Mutations in a minibinder against a bacterial DUF3303 domain-containing protein

Target sequence: MLFLIYWELNEETDALARLQAAEKLTAAELFPPQNVEVIRFDASPDLWGVTIVEANDVESIANVINSWRIACPGIFKSTKISPARPVQEAMASAAEMIKKLS

Starting binder: SRRRLEANLSAASVALLFTFQQLMRRHRAEAAAAGGSGDLSDEEVLRRIESTPKDAELLRRAYEIVPELARILRERAAARQ

Computed backbone of the complex, before any changes:
């Protein structure tokens, strides 16, 4: 299943704190996640970005995000996780629904 | 998966990405506040980062930590045996 992840960094978070968190997550074998395939990991020119993943459930993604929050309190100003599908699939589904309603 | 996303996505690389994004935003904001355009190219922003000793040092230190993480993991695995 495809998921969209919006993440926004807290501007106050120190770079050393992020690197120390990366060390902790690596040592604990919490990153990279075994059950989440990253398709894209894109940063905006601002403090936010979008990550697109394939995963079986939202919990796998929430666990990754929460591990970063635990290892680096305040790393994210906000996050959002949503299931998604390619627009071509959504359009095909809508076309079939329109046909049934006619 | 793409090579840059699959082969190199480590916790350290994520932390470096976030740090780089923070530095880029800061330098673009400084350029805009000085009455210039905030639409600096990535190359221009990188030149500003490298010309700022504190920021250049931060990136060098972050890179040094990546090899240290690999060493620490090997030591922790050995201690658990």
């Amino acid at each position: 299943m495809l998921f969209l992840i919006y993440w926004e960094l807290n501007e106050e978070t120190d770079a050393l704190a992020r690197l120390q968190a990366a060390e902790k997550l690596t040592a604990a074998e919490l990153f990279p996640p075994q059950n989440v395939e990253v398709i894209r990991f894109d940063a905006s020119p601002d403090l936010w970005g979008v990550t697109i993943v394939e995963a079986n459930d939202v919990e796998s993604i929430a666990n990754v995000i929460n591990s970063w929050r635990i290892a680096c309190p305040g790393i994210f100003k906000s996050t959002k996780i949503s299931p998604a599908r390619p627009v071509q699939e959504a359009m095909a589904s809508a076309a079939e629904m329109i046909k049934k309603l006619s | 998966s793409r090579r840059r996303l699959e082969a190199n996505l480590s916790a350290a690389s994520v932390a470096l990405l976030f740090t780089f994004q923070q530095l880029m935003r800061r330098h673009r904001a400084e350029a805009a506040a000085a009455g210039g355009s905030g639409d600096l190219s990535d190359e221009e922003v990188l030149r500003r980062i490298e010309s700022t000793p504190k920021d250049a040092e931060l990136l060098r230190r972050a890179y040094e930590i990546v090899p240290e993480l690999a060493r620490i993991l090997r030591e922790r695995a050995a201690a658990r045996q």

All structures and effects here come from comparing computed models, not from measurements.

1. What follows from mutating the binder's serine 1 to asparagine, leucine 5 to lysine and phenylalanine 18 to aspartate? Result: Predicted binding diminishes sharply, and the binder cannot be placed reliably. Its Phe18, in helix 2, lay among target Trp7, Leu9, Arg18, Phe41, Ile75 and Phe76. A charge in this largely hydrophobic pocket is the likeliest cause, since the other two positions made little contact.

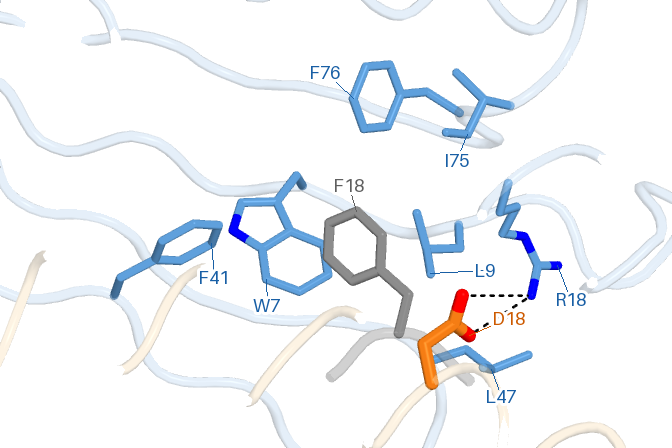
Phenylalanine 18 (gray) to aspartate (orange), with target residues including Trp7, Phe41 and Phe76 (blue). The close-ups each come from a single predicted structure, whose polar contacts are dashed; the discussion ignores those that don't recur across predictions.

2. How do leucine 5 to valine and leucine 16 to phenylalanine fare? Result: They are predicted to be harmless but no better, so the start remains the current lead. Binder position 5 loses a glancing contact with target Phe41, while position 16 still only grazes target Leu19. Both appear peripheral here.

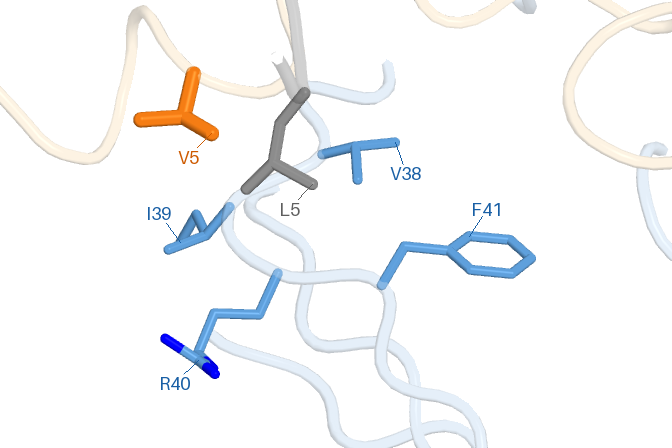
Leucine 5 to valine, with target Val38, Ile39, Arg40 and Phe41.

3. What about glutamate 6 to tryptophan with arginine 25 to tryptophan? Result: The pair is expected to help and becomes the current lead. Binder Trp25 replaces salt bridges to target Glu11 and Asp46 with packing against those residues and Leu47, while binder Trp6 brushes target Val38. Broad aromatic surfaces may compensate for the lost charge pairing, though neither mutation is tested alone.

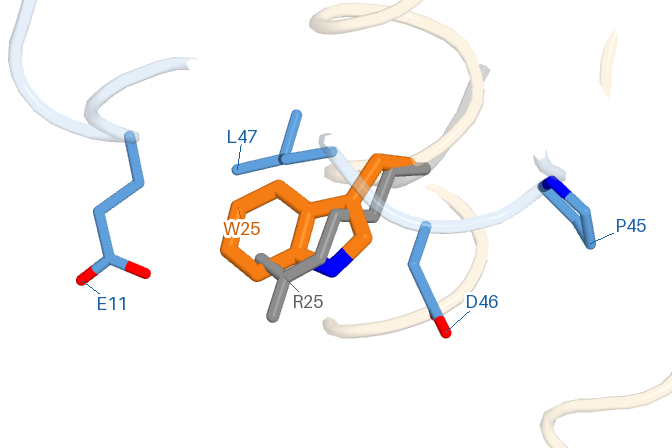
Arginine 25 to tryptophan, with target Glu11, Asp46 and Leu47.

4. What comes of alanine 12 to glycine and alanine 15 to proline? Result: They are predicted to be severely damaging, leaving no reliable binding arrangement. Binder Ala15 rested against target Arg18, Leu19 and Trp68. Flexible glycine and backbone-kinking proline probably disrupt helix 2.

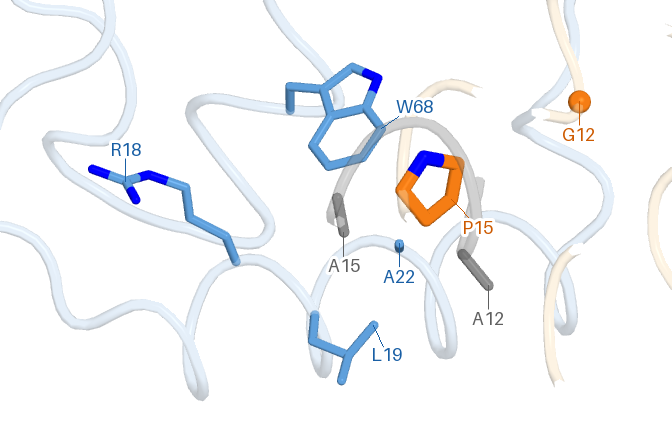
Alanine 12 to glycine and alanine 15 to proline, with target Arg18, Leu19, Ala22 and Trp68.

5. What do phenylalanine 20 to leucine and glutamine 21 to phenylalanine do? Result: They are predicted to impair binding. Binder position 20 has no steady contact either way, but Gln21 hydrogen-bonded to the target backbone at Ser44, Asp46 and Trp48. Phenylalanine cannot make those bonds, which likely explains the loss.

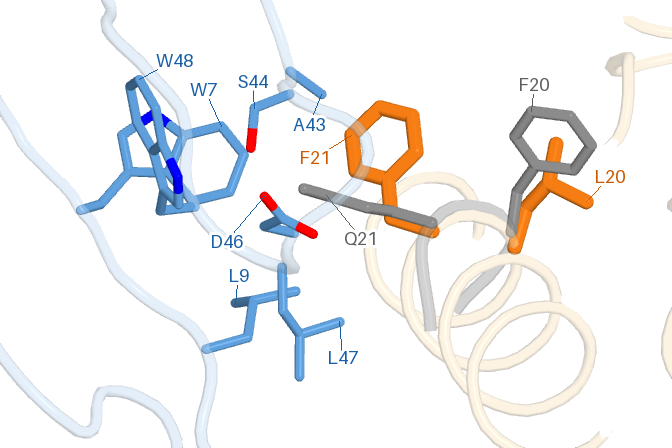
Phenylalanine 20 to leucine and glutamine 21 to phenylalanine, with target Ser44, Asp46 and Trp48.

6. How about alanine 12 to glutamate with arginine 26 to histidine? Result: This variant is predicted to be advantageous and takes the lead. Binder position 12 still only skims target Leu19 and Ala22, and position 26 loses a faint contact with target Glu11. The contacts do not explain the gain.

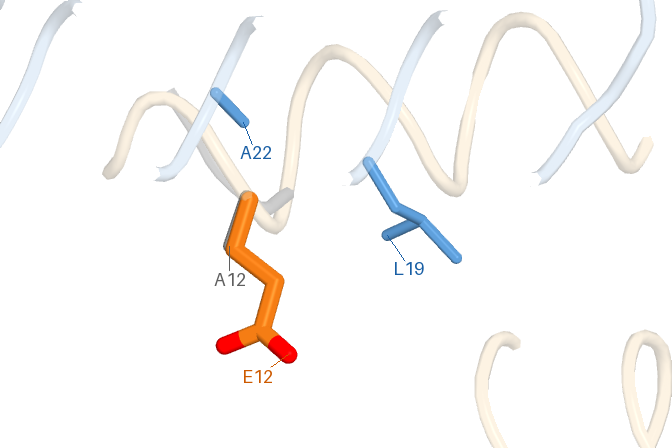
Alanine 12 to glutamate, with target Leu19 and Ala22.

7. What does leucine 69 to glutamine do? Result: It is expected to hurt. In this background, neither side chain steadily reaches the target from the binder's helix 4, so the cause is unclear.

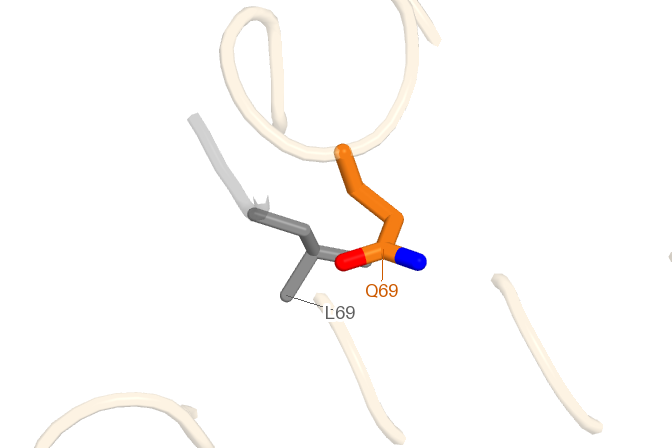
Leucine 69 to glutamine, with the earlier binder overlaid on the new pose.

8. What if glutamate 12 to alanine accompanies leucine 69 to glutamine? Result: The combination is predicted to be harmful. Binder Ala12 grazes target Ala22, and binder Gln69 just reaches target Thr26 without a hydrogen bond, perhaps too little to repay replacing leucine.

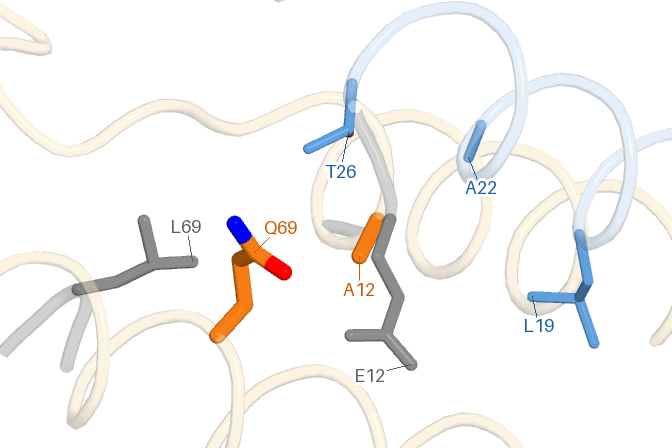
Glutamate 12 to alanine and leucine 69 to glutamine, with target Leu19, Ala22 and Thr26.

9. And glutamate 12 to alanine, leucine 58 to isoleucine and leucine 69 to glutamine together? Result: They are predicted to boost binding, and all three are kept. Only Ile58 distinguishes this binder from variant 8, so it makes the difference in this background. It touches target Leu16 as well as Ala15, and binder Gln69 now hydrogen-bonds to the target's Thr26 and Ala22 backbone. Isoleucine's shape may seat helix 4 better.

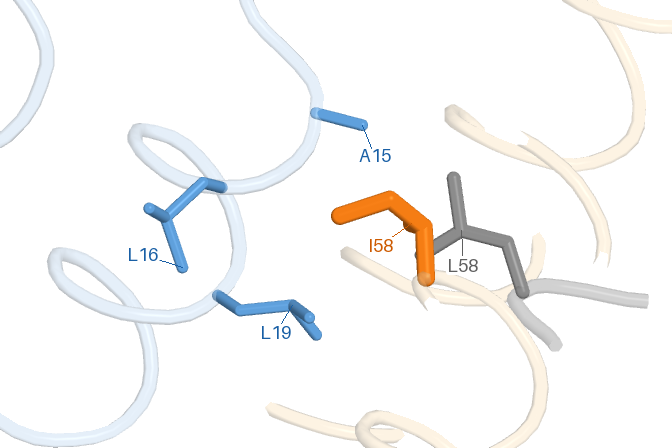
Leucine 58 to isoleucine, with target Ala15, Leu16 and Leu19.

10. How does arginine 80 to tyrosine fare? Result: Predicted binding is greatly impaired. Binder Arg80 only brushed target Gln34, and tyrosine finds no steady partner. Binder Gln69 also loses its hold on target Ala22 and Thr26, suggesting that helix 4 shifts.

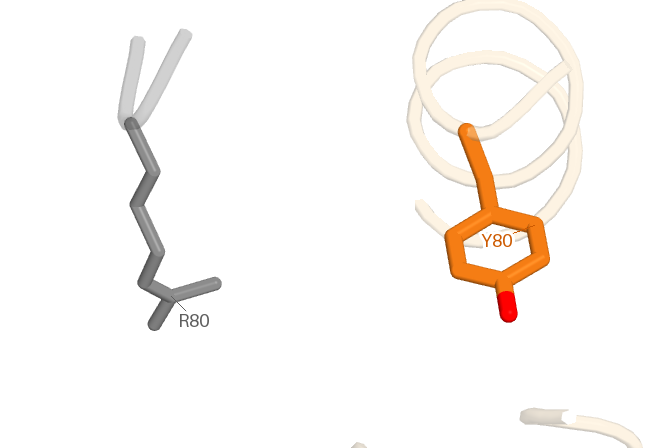
Arginine 80 to tyrosine, with the earlier binder overlaid on the new pose.

11. What follows from arginine 3 to glutamate, tryptophan 6 to glutamate and isoleucine 58 to leucine? Result: Together they are expected to hurt badly. Binder position 3 loses a salt bridge to target Glu37, while positions 6 and 58 lose packing against target Val38 and Leu16, respectively. Any of these losses could contribute.

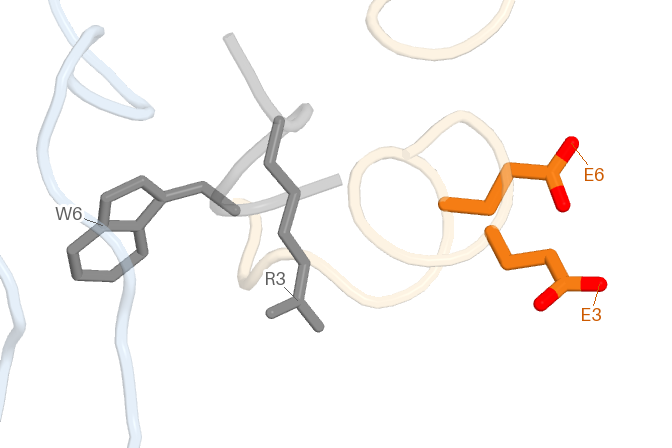
Arginine 3 to glutamate and tryptophan 6 to glutamate, with the earlier binder overlaid on the new pose.

12. What about arginine 3 to asparagine, tryptophan 25 to methionine and glutamine 69 to lysine? Result: This set is predicted to be very harmful. The salt bridge to target Glu37 disappears, binder Met25 neither packs against target Glu11 nor hydrogen-bonds to target Asp46, and binder Lys69 makes no steady contact. The blame cannot be apportioned.

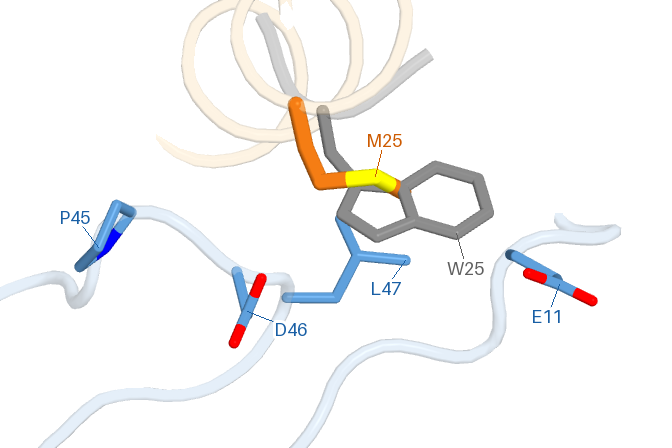
Tryptophan 25 to methionine, with target Glu11, Asp46 and Leu47.

13. What do alanine 12 to tyrosine and glutamine 21 to lysine do? Result: They are predicted to diminish binding greatly. Binder Tyr12 gains packing against target Ala22, Glu23 and Thr26, but binder Lys21 loses contact with the target's Trp7, Leu47 and Trp48 backbone. As in variant 5, glutamine's amide seems hard to replace, although tyrosine's bulk may also matter.

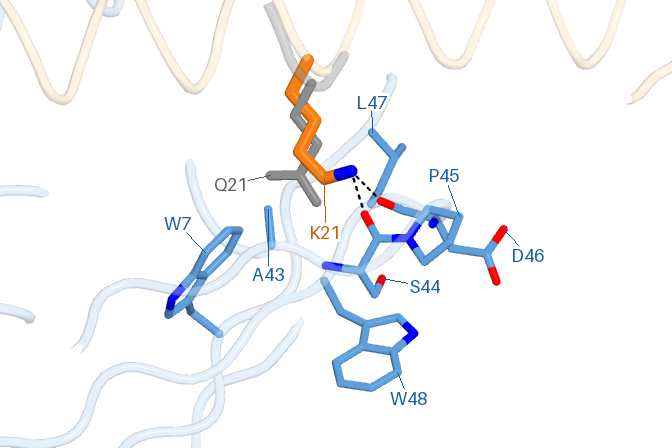
Glutamine 21 to lysine, with target Trp7, Leu47 and Trp48.

14. What comes of alanine 62 to phenylalanine? Result: It is predicted to improve binding and joins the current lead. Both side chains reach from binder helix 4 to target Leu19, and the larger ring plausibly covers that hydrophobic residue more fully. Meanwhile, binder Ala15 trades target Leu19 for Trp68.

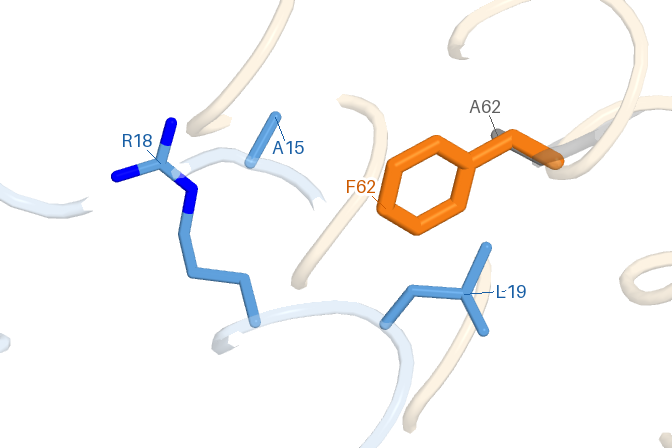
Alanine 62 to phenylalanine, with target Ala15, Arg18 and Leu19.

15. How about glutamine 22 to leucine? Result: The mutation is predicted to be tolerated, without gain, and is not kept. Hydrogen bonds to the target's Arg18 and its backbone at Glu11 and Thr13 give way to packing against target Leu9, Glu11 and Leu47, apparently an even exchange.

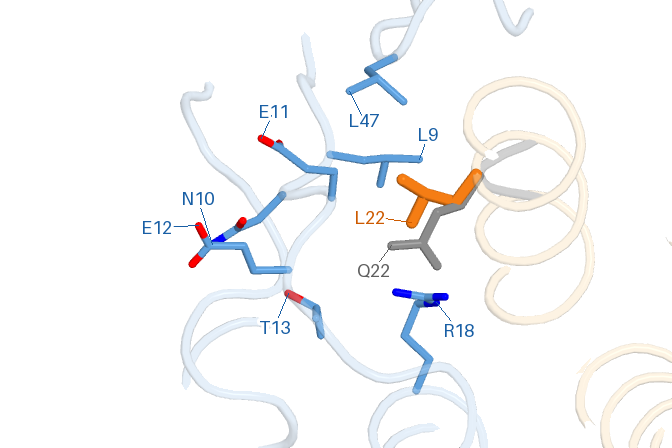
Glutamine 22 to leucine, with target Leu9, Glu11, Thr13 and Arg18.

16. How do arginine 3 to isoleucine and phenylalanine 18 to glutamine fare? Result: They are predicted to be highly damaging, and no dependable complex emerges. Binder Arg3 only grazes the target in the current lead, so suspicion falls, as in variant 1, on removing the binder's Phe18 ring from its hydrophobic pocket.

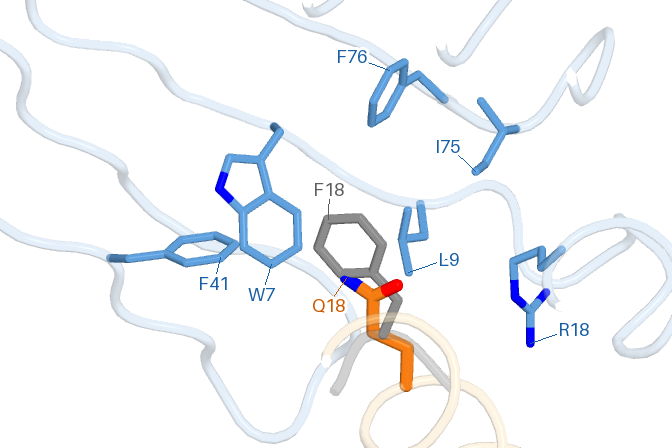
Phenylalanine 18 to glutamine, with target Trp7, Phe41, Ile75 and Phe76.

17. What follows from tryptophan 6 to glutamate and histidine 26 to arginine? Result: The pair is expected to hurt. Binder Trp6 lay against target Phe31, Pro33 and Val38, and binder His26 hydrogen-bonded to the backbone of target Glu11. Neither replacement holds a steady contact, and binder Trp25 loses its bond to target Asp46. Either mutation could be responsible.

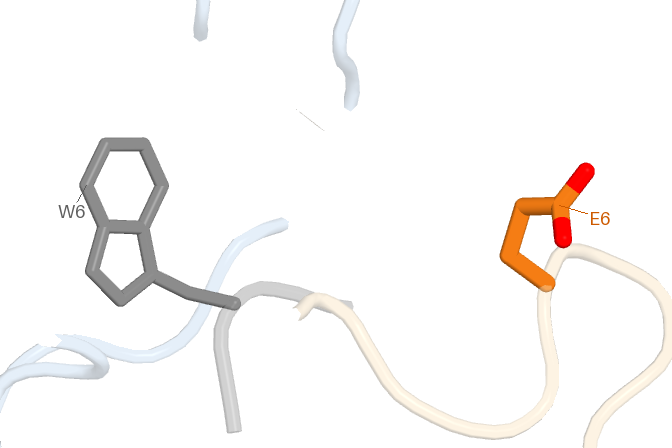
Tryptophan 6 to glutamate, with the earlier binder overlaid on the new pose.

The best design is variant 14, predicted to bind far better than the start. It differs by Trp6, Trp25, His26, Ile58, Phe62 and Gln69.

Final binder: SRRRLWANLSAASVALLFTFQQLMWHHRAEAAAAGGSGDLSDEEVLRRIESTPKDAEILRRFYEIVPEQARILRERAAARQ

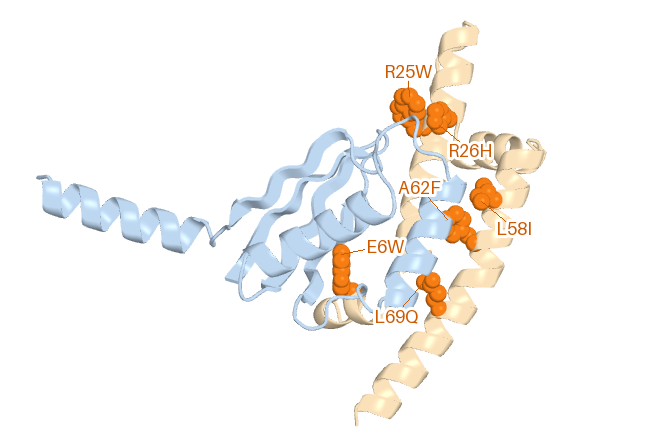
The final complex, with the target pale blue, the binder pale orange and the changed side chains as orange spheres.

The predictions favor a binder anchored through helix 2, with aromatic Phe18 in the target's hydrophobic pocket and the Gln21 amide bonded to the target backbone. Binder position 22 accepts glutamine or leucine. Trp6, Trp25 and His26 appear to extend the binder's interface, though none was tested alone. On binder helix 4, the models favor hydrophobic Ile58 and Phe62 against target Ala15, Leu16 and Leu19, polar Gln69 when Ile58 accompanies it, and arginine over tyrosine at 80.

In the binder, they disfavor polar side chains at 18, phenylalanine or lysine at 21, helix breakers at 12 and 15, and glutamate at 3 and 6, each inferred from variants with several mutations.